Student: How does a binder cover greasy side chains that sit among charged ones? This site on bovine Transgelin-3 mixes phenylalanine, methionine and tryptophan with lysines and glutamates.

The target is: MANRGPSYGLSREVQEKIEQKYDADLENKLVDWIILQCAEDIEHPPPGRAHFQKWLMDGTVLCKLINSLYPPGQEPIPKISESKMAFKQMEQISQFLKAAEIYGVRTTDIFQTVDLWEGKDMAAVQRTLMALGSVAVTKDDGCYRGEPSWFHRKAQQNRRGFSEEQLRQGQNVIGLQMGSNKGASQAGMTGYGMPRQIM

The starting minibinder is: DEEERRRLRAAMRILQAMYRYLERIVERLRERGGGDARNRRIIAILERMMEEIDEAFVAVFRRLQ

Structure prediction before any mutation:
């Protein structure tokens, strides 16, 4: 717990709102897509937020995912290692996040390392992965695997209030590309997105 | 507050450098003769030190959050 002040209740309230935005149906779809996209013998995790976090937290699956979106020989992450050491895992998560930003994910959609490694905001992790897939589908470079319209359809099926007005205004929910700000960090801020994000 | 955060970030960098240094020594020992019993004993000691450094890194990381 990094929080020390009299704001224990406030931090807990924020934590509960973050947890309420986690989408279990999206979890299943993201897992399926990641395994298909990587085209590697990656085991399917058991369902559930905690299992999803454990599956991703050492950074290996994420690094394989972003590498799979590049032609052979152009992978942004040259070495992917399994390690139980925390700083190695966090370093690999950071490599993925930097590569995702370079690939085209907006910084406001990029989660912070603590969101995944400590499980503090797994909804933010889902948001980054949705944004990544949405960018990949639009690149039309032959590297994306899976049904392209899934990212479009899931975004359109967002909560009723969001989908109708944002679609009319051109703020499409493919816009899991919409910015997310958490505190002062561009990668972790969720002020615009968390209550209204489809993730 | 900002000065403490700078110290914590500096501590994290130091812990990372210590870890990588020990890691390189372990790699050299394995290449030279990882099957030698003396080298295996030395490697085990170094790997325990690396685990302690990693635990310290996590503690600093959590305070920085």
């Amino acid at each position: 717990m990094a929080n020390r002040g009299p704001s224990y209740g406030l931090s807990r309230e924020v934590q509960e709102k973050i947890e309420q935005k986690y989408d279990a149906d999206l979890e299943n779809k993201l897992v399926d897509w990641i395994i298909l996209q990587c085209a590697e013998d990656i085991e399917h995790p058991p369902p559930g937020r905690a299992h999803f976090q454990k599956w991703l937290m050492d950074g290996t699956v994420l690094c394989k995912l972003i590498n799979s979106l590049y032609p052979p020989g152009q992978e942004p992450i040259p070495k992917i290692s399994e390690s139980k050491m925390a700083f190695k895992q966090m370093e690999q998560i950071s490599q993925f996040l930097k590569a995702a930003e370079i690939y085209g994910v907006r910084t406001t959609d990029i989660f912070q390392t603590v969101d995944l490694w400590e499980g503090k905001d797994m909804a933010a992790v889902q948001r980054t992965l949705m944004a990544l897939g949405s960018v990949a589908v639009t690149k039309d470079d032959g590297c994306y695997r899976g049904e392209p319209s899934w990212f479009h359809r899931k975004a359109q099926q967002n909560r009723r209030g969001f989908s109708e007005e944002q679609l009319r205004q051109g703020q499409n929910v493919i816009g899991l590309q919409m910015g997310s700000n958490k505190g002062a960090s561009q990668a972790g801020m969720t002020g615009y997105g968390m209550p209204r994000q489809i993730m | 507050d900002e000065e403490e955060r700078r110290r914590l970030r500096a501590a994290m960098r130091i812990l990372q450098a210590m870890y990588r240094y020990l890691e390189r020594i372990v790699e050299r020992l394995r290449e030279r003769g990882g099957g030698d019993a003396r080298n295996r004993r030395i490697i085990a000691i170094l790997e325990r030190m690396m685990e302690e450094i990693d635990e310290a890194f996590v503690a600093v990381f959590r305070r920085l959050q």

Tutor: It needs both nonpolar packing and polar partners, supplied here mainly by two helices. All structures and binding changes here are computed predictions, unconfirmed by measurement.

Student: The first step combines Y19F, E23D, D54T and Q65N. What do the old residues touch?

Tutor: On helix 1, Y19 lies against target M85, F87 and K88, and E23 pairs with that lysine. On helix 2, D54 touches target M85 and A86 and hydrogen-bonds to the backbone of A86 and F87. Terminal Q65 meets target V114. The modelled interface deteriorates, so the start remains the working design. The pose shifts and T54 lacks those backbone bonds, a plausible cause, though the swaps come together.

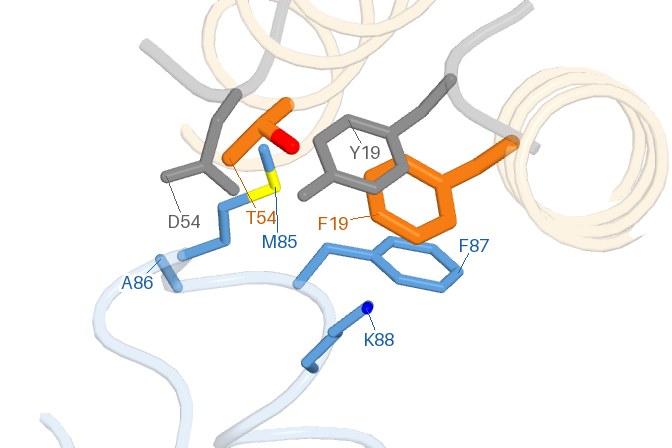
D54T and Y19F beside target M85, A86, F87 and K88, with old side chains gray, new ones orange and target residues blue. Throughout, dashed lines are the polar contacts of just the one model drawn; only those that persist from model to model count as bonds in the text.

Student: What about E23D, V60A, F61W and Q65N?

Tutor: E23 pairs with target K88, V60 has no steady partner, F61 on helix 2 covers target M90 and V114, and Q65 shares that valine. The modelled interface deteriorates, and the set is dropped. W61 also reaches target T113, W117 and E118, but binder F57 and R62 lose packing. The larger ring may disturb its neighbours.

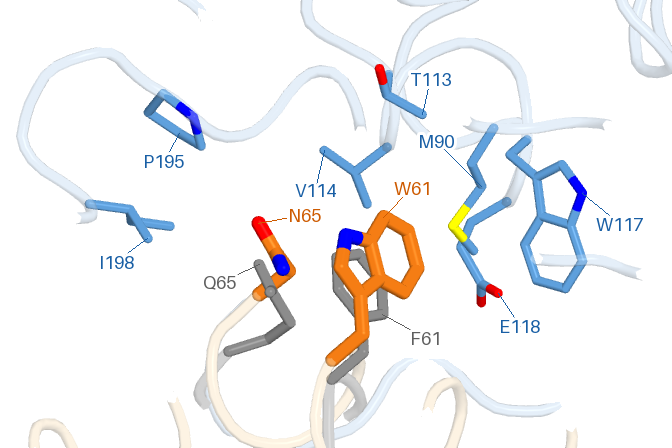
F61W and Q65N near target M90, V114, W117 and E118, with the old binder overlaid on the new pose.

Student: And Q65N alone, next to target V114?

Tutor: The modelled interface improves slightly, and N65 joins the working design. In a shifted pose, it keeps that contact while its backbone hydrogen-bonds to target K120. A shorter side chain may let the terminus settle, so the earlier setbacks probably involve its companion swaps.

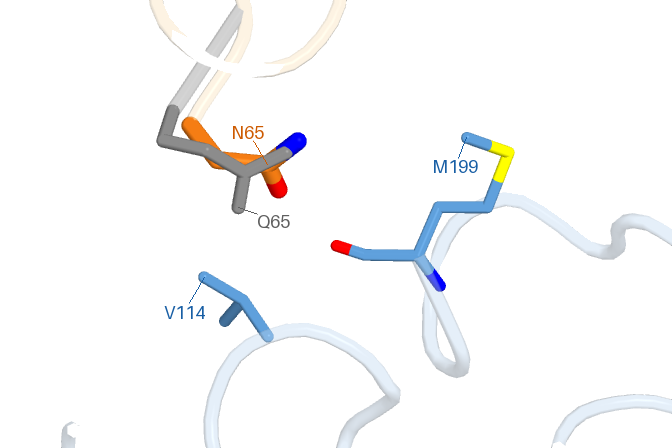
Q65N near target V114 and M199, with the old binder overlaid on the new pose.

Student: What does L64M do?

Tutor: L64, on helix 2, has no lasting target contact. The modelled interface deteriorates, so leucine stays. M64 finds no partner either, and although binder E27 gains a salt bridge to target K79, N65 loses its bond to target K120. The harm may be indirect.

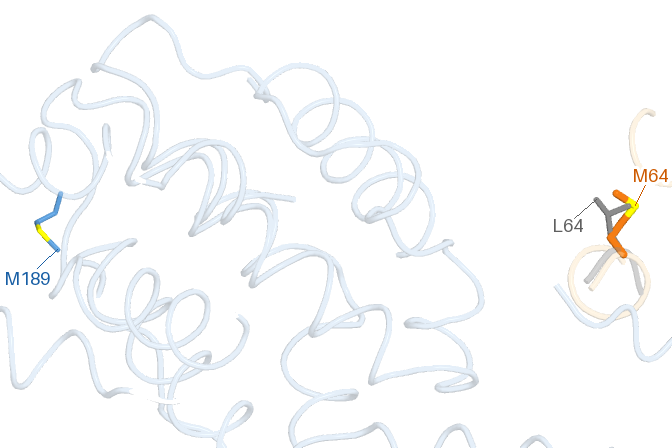
L64M with target M189.

Student: F61Y adds a hydroxyl to the ring resting on target M90 and V114. What follows?

Tutor: The modelled interface is essentially unchanged, and F61 stays. Tyrosine preserves the packing and bonds to the backbone of target V114. That bond may only repay the cost of taking the hydroxyl out of water.

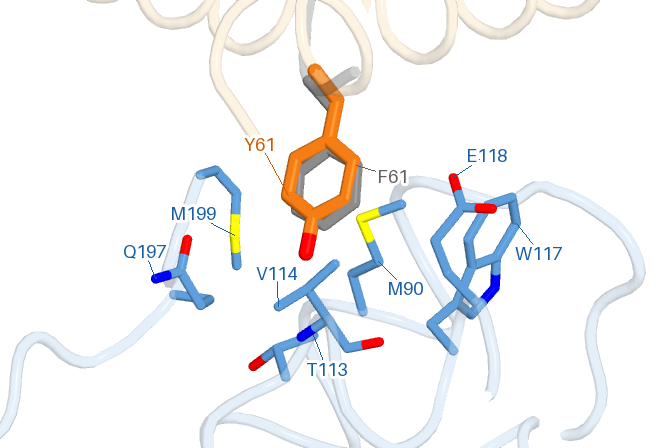
F61Y among target M90, T113, V114, W117 and E118.

Student: How about Q16V, where helix 1 leans on target F87?

Tutor: This step improves the modelled interface slightly and is kept. Valine still meets that ring, while the pose shifts and binder R20 leaves it. A smaller, nonpolar side chain probably suits the aromatic surface.

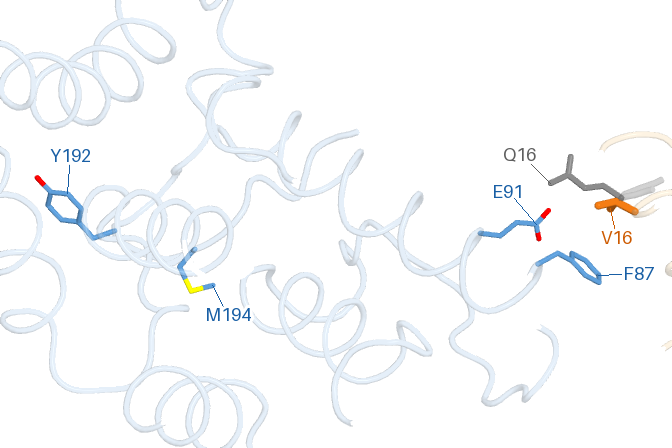
Q16V near target F87, E91, Y192 and M194.

Student: And Y19F with A56R?

Tutor: Y19 contacts target M85, F87 and K88, whereas A56 on helix 2 has no regular partner. The modelled interface holds about level, so neither is adopted. F19 keeps the same neighbours and R56 gains none, suggesting that the tyrosine hydroxyl is dispensable.

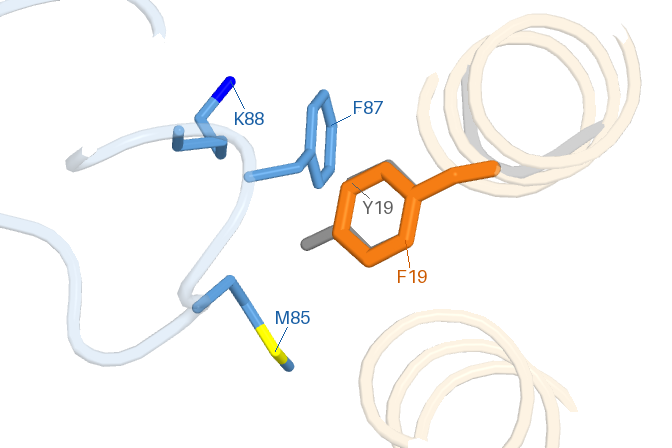
Y19F beside target M85, F87 and K88, with the old binder overlaid on the new pose.

Student: What happens with V16A, Y19F, R28A and F57Y?

Tutor: V16, Y19 and F57 surround target F87, with F57 also reaching target M90. R28, on helix 1, makes no steady contact. The modelled interface improves, and all four enter the working design. Each position keeps its partners, but the pose shifts and binder R20 returns to target F87. The helices may seat better around that ring, though no single swap can take the credit.

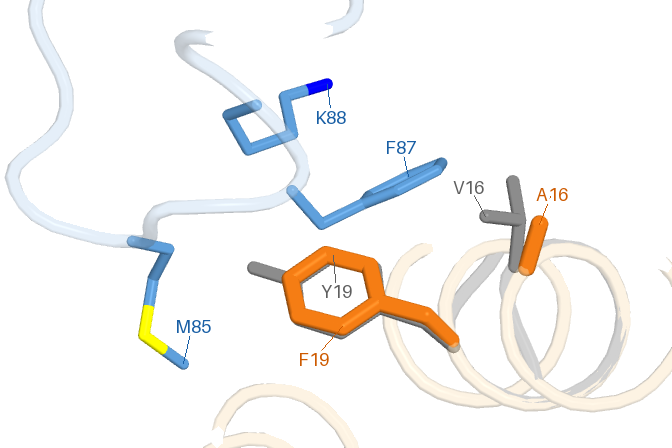
Y19F and V16A beside target M85, F87 and K88, with the old binder overlaid on the new pose.

Student: What about D54L and N65V?

Tutor: D54 bonds to the backbone of target A86 and F87, while N65 touches target V114 and bonds to K120. The modelled interface deteriorates sharply, and both swaps are discarded. No reliable pose emerges, so the new contacts are unknown. Leucine cannot make aspartate's side-chain hydrogen bonds, a likely cause, although N65V may contribute.

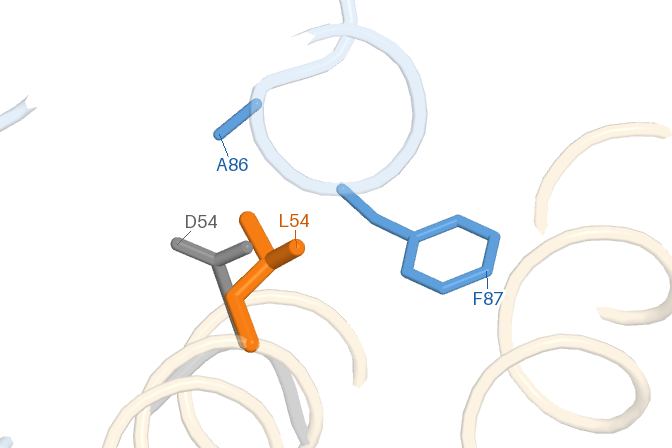
D54L near target A86 and F87, with the old binder overlaid on the new pose.

Student: And M12S with E23N?

Tutor: On helix 1, M12 touches target M199 and E23 forms a salt bridge with target K88. The modelled interface improves a little, and both carry forward. S12 has no steady contact, while N23 hydrogen-bonds to the lysine. A neutral partner seems sufficient there, but the contacts don't explain the gain.

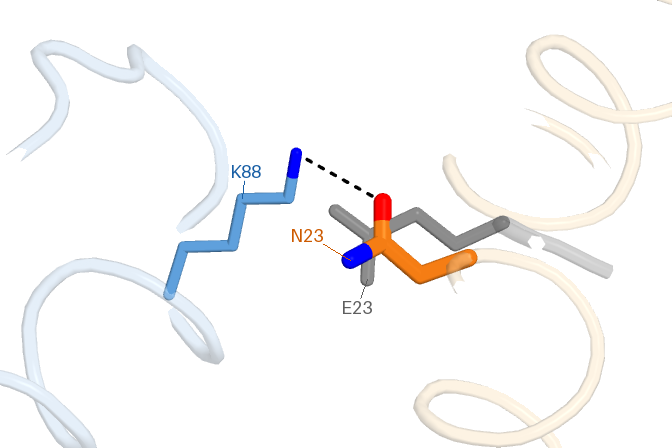
E23N beside target K88.

Student: R9 on helix 1 has no consistent target partner. What comes of R9Q?

Tutor: The modelled interface stays much the same, so R9 remains. Q9 just grazes target R196, and binder S12 bonds to that arginine. These peripheral contacts apparently add little.

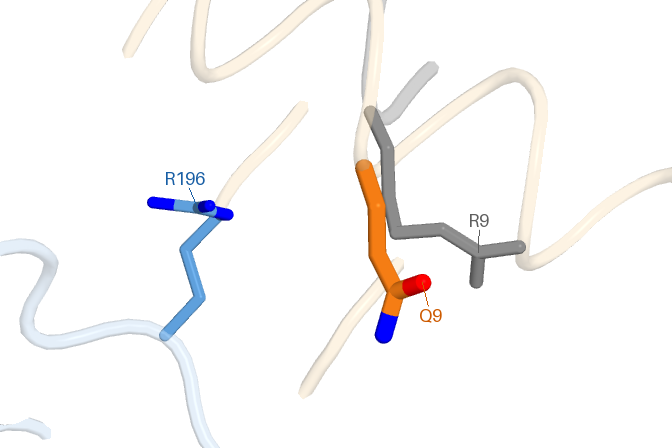
R9Q beside target R196.

Student: How do E47L and F61V fare?

Tutor: E47 on helix 2 brushes target M85, and F61 covers target M90 and V114. With these swaps the modelled interface deteriorates, and neither is kept. L47 still only brushes the methionine. V61 meets target M90 and I198 but loses V114, and binder N23 loses its bond to target K88. Valine is probably too short to replace the ring, though its effect isn't isolated.

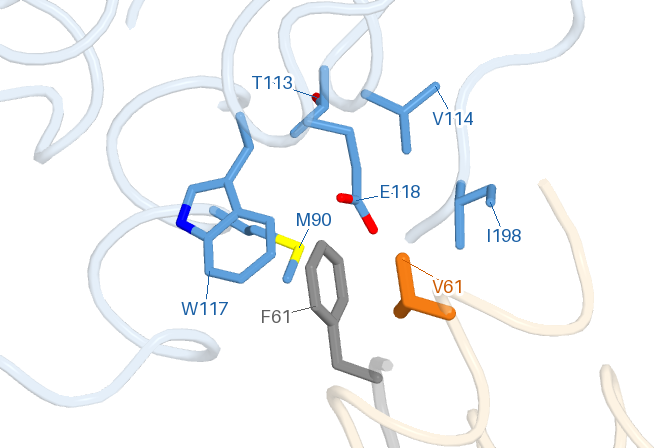
F61V among target M90, V114, W117 and I198.

Student: What about E27T and D54V?

Tutor: E27 on helix 1 pairs with target K79, and D54 holds the backbone of target A86 and F87. The modelled interface deteriorates greatly, leaving the working design as it is. There is no trustworthy pose to inspect. Losing the salt bridge may matter, but threonine, leucine and valine at binder position 54 all accompany setbacks, which points to the aspartate.

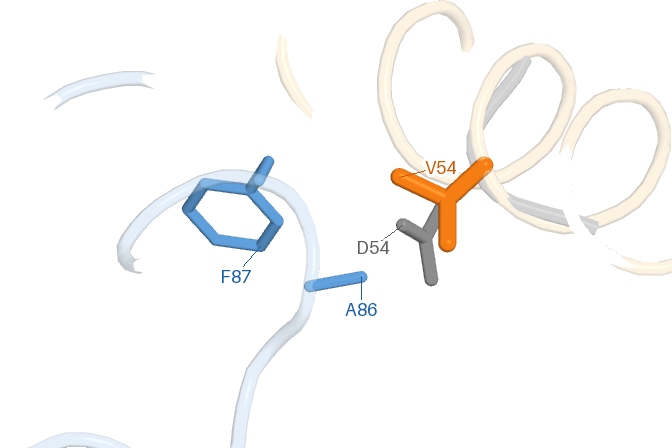
D54V near target A86 and F87, with the old binder overlaid on the new pose.

Student: And I14M, at a helix 1 position without steady target contact?

Tutor: The modelled interface shows no real change, so I14 stays. M14 finds no partner either. The pose shifts and binder N23, Y57 and R62 lose contacts, and it is unclear why that costs so little.

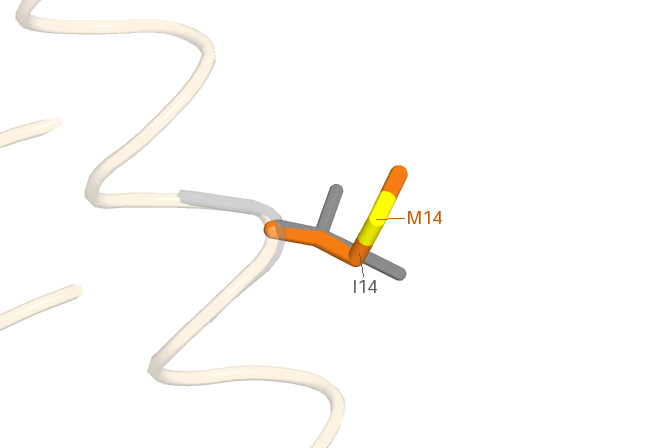
I14M, with no target residue close enough to be drawn.

Student: Which design comes out best overall?

Tutor: The one carrying M12S, Q16A, Y19F, E23N, R28A, F57Y and Q65N. Its modelled interface improves greatly over the start and is confidently predicted.

Its sequence is: DEEERRRLRAASRILAAMFRYLNRIVEALRERGGGDARNRRIIAILERMMEEIDEAYVAVFRRLN

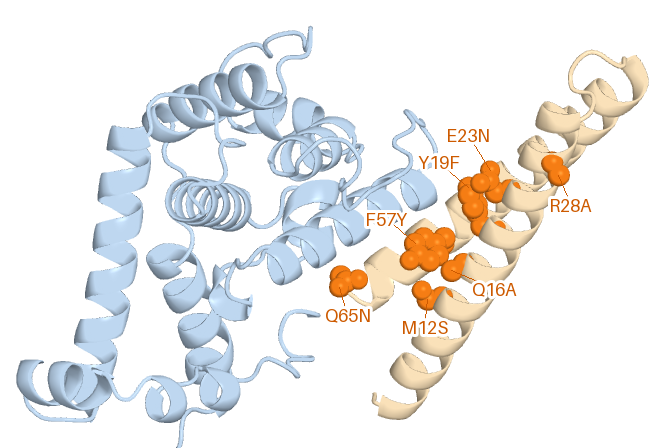
The whole final complex, with the target pale blue, the binder pale orange and side chains that differ from the start as orange spheres.

Student: So what does this target want from a binder?

Tutor: The predictions favor enclosing target F87 with a small residue at binder position 16 and aromatic rings at 19 and 57. They favor aspartate at 54, bonding to the backbone of target A86 and F87. Position 61 suits phenylalanine or tyrosine over target M90 and V114, while binder V58 covers target W117.

Around that core, binder R20, E27 and R62 pair with target E91, K79 and E118 respectively. Neutral N23 serves target K88, and asparagine at 65 appears to help the binder backbone reach target K120. The predictions argue against methionine at 64 and, from combined swaps only, against tryptophan or valine at 61 and especially a nonpolar side chain at 54.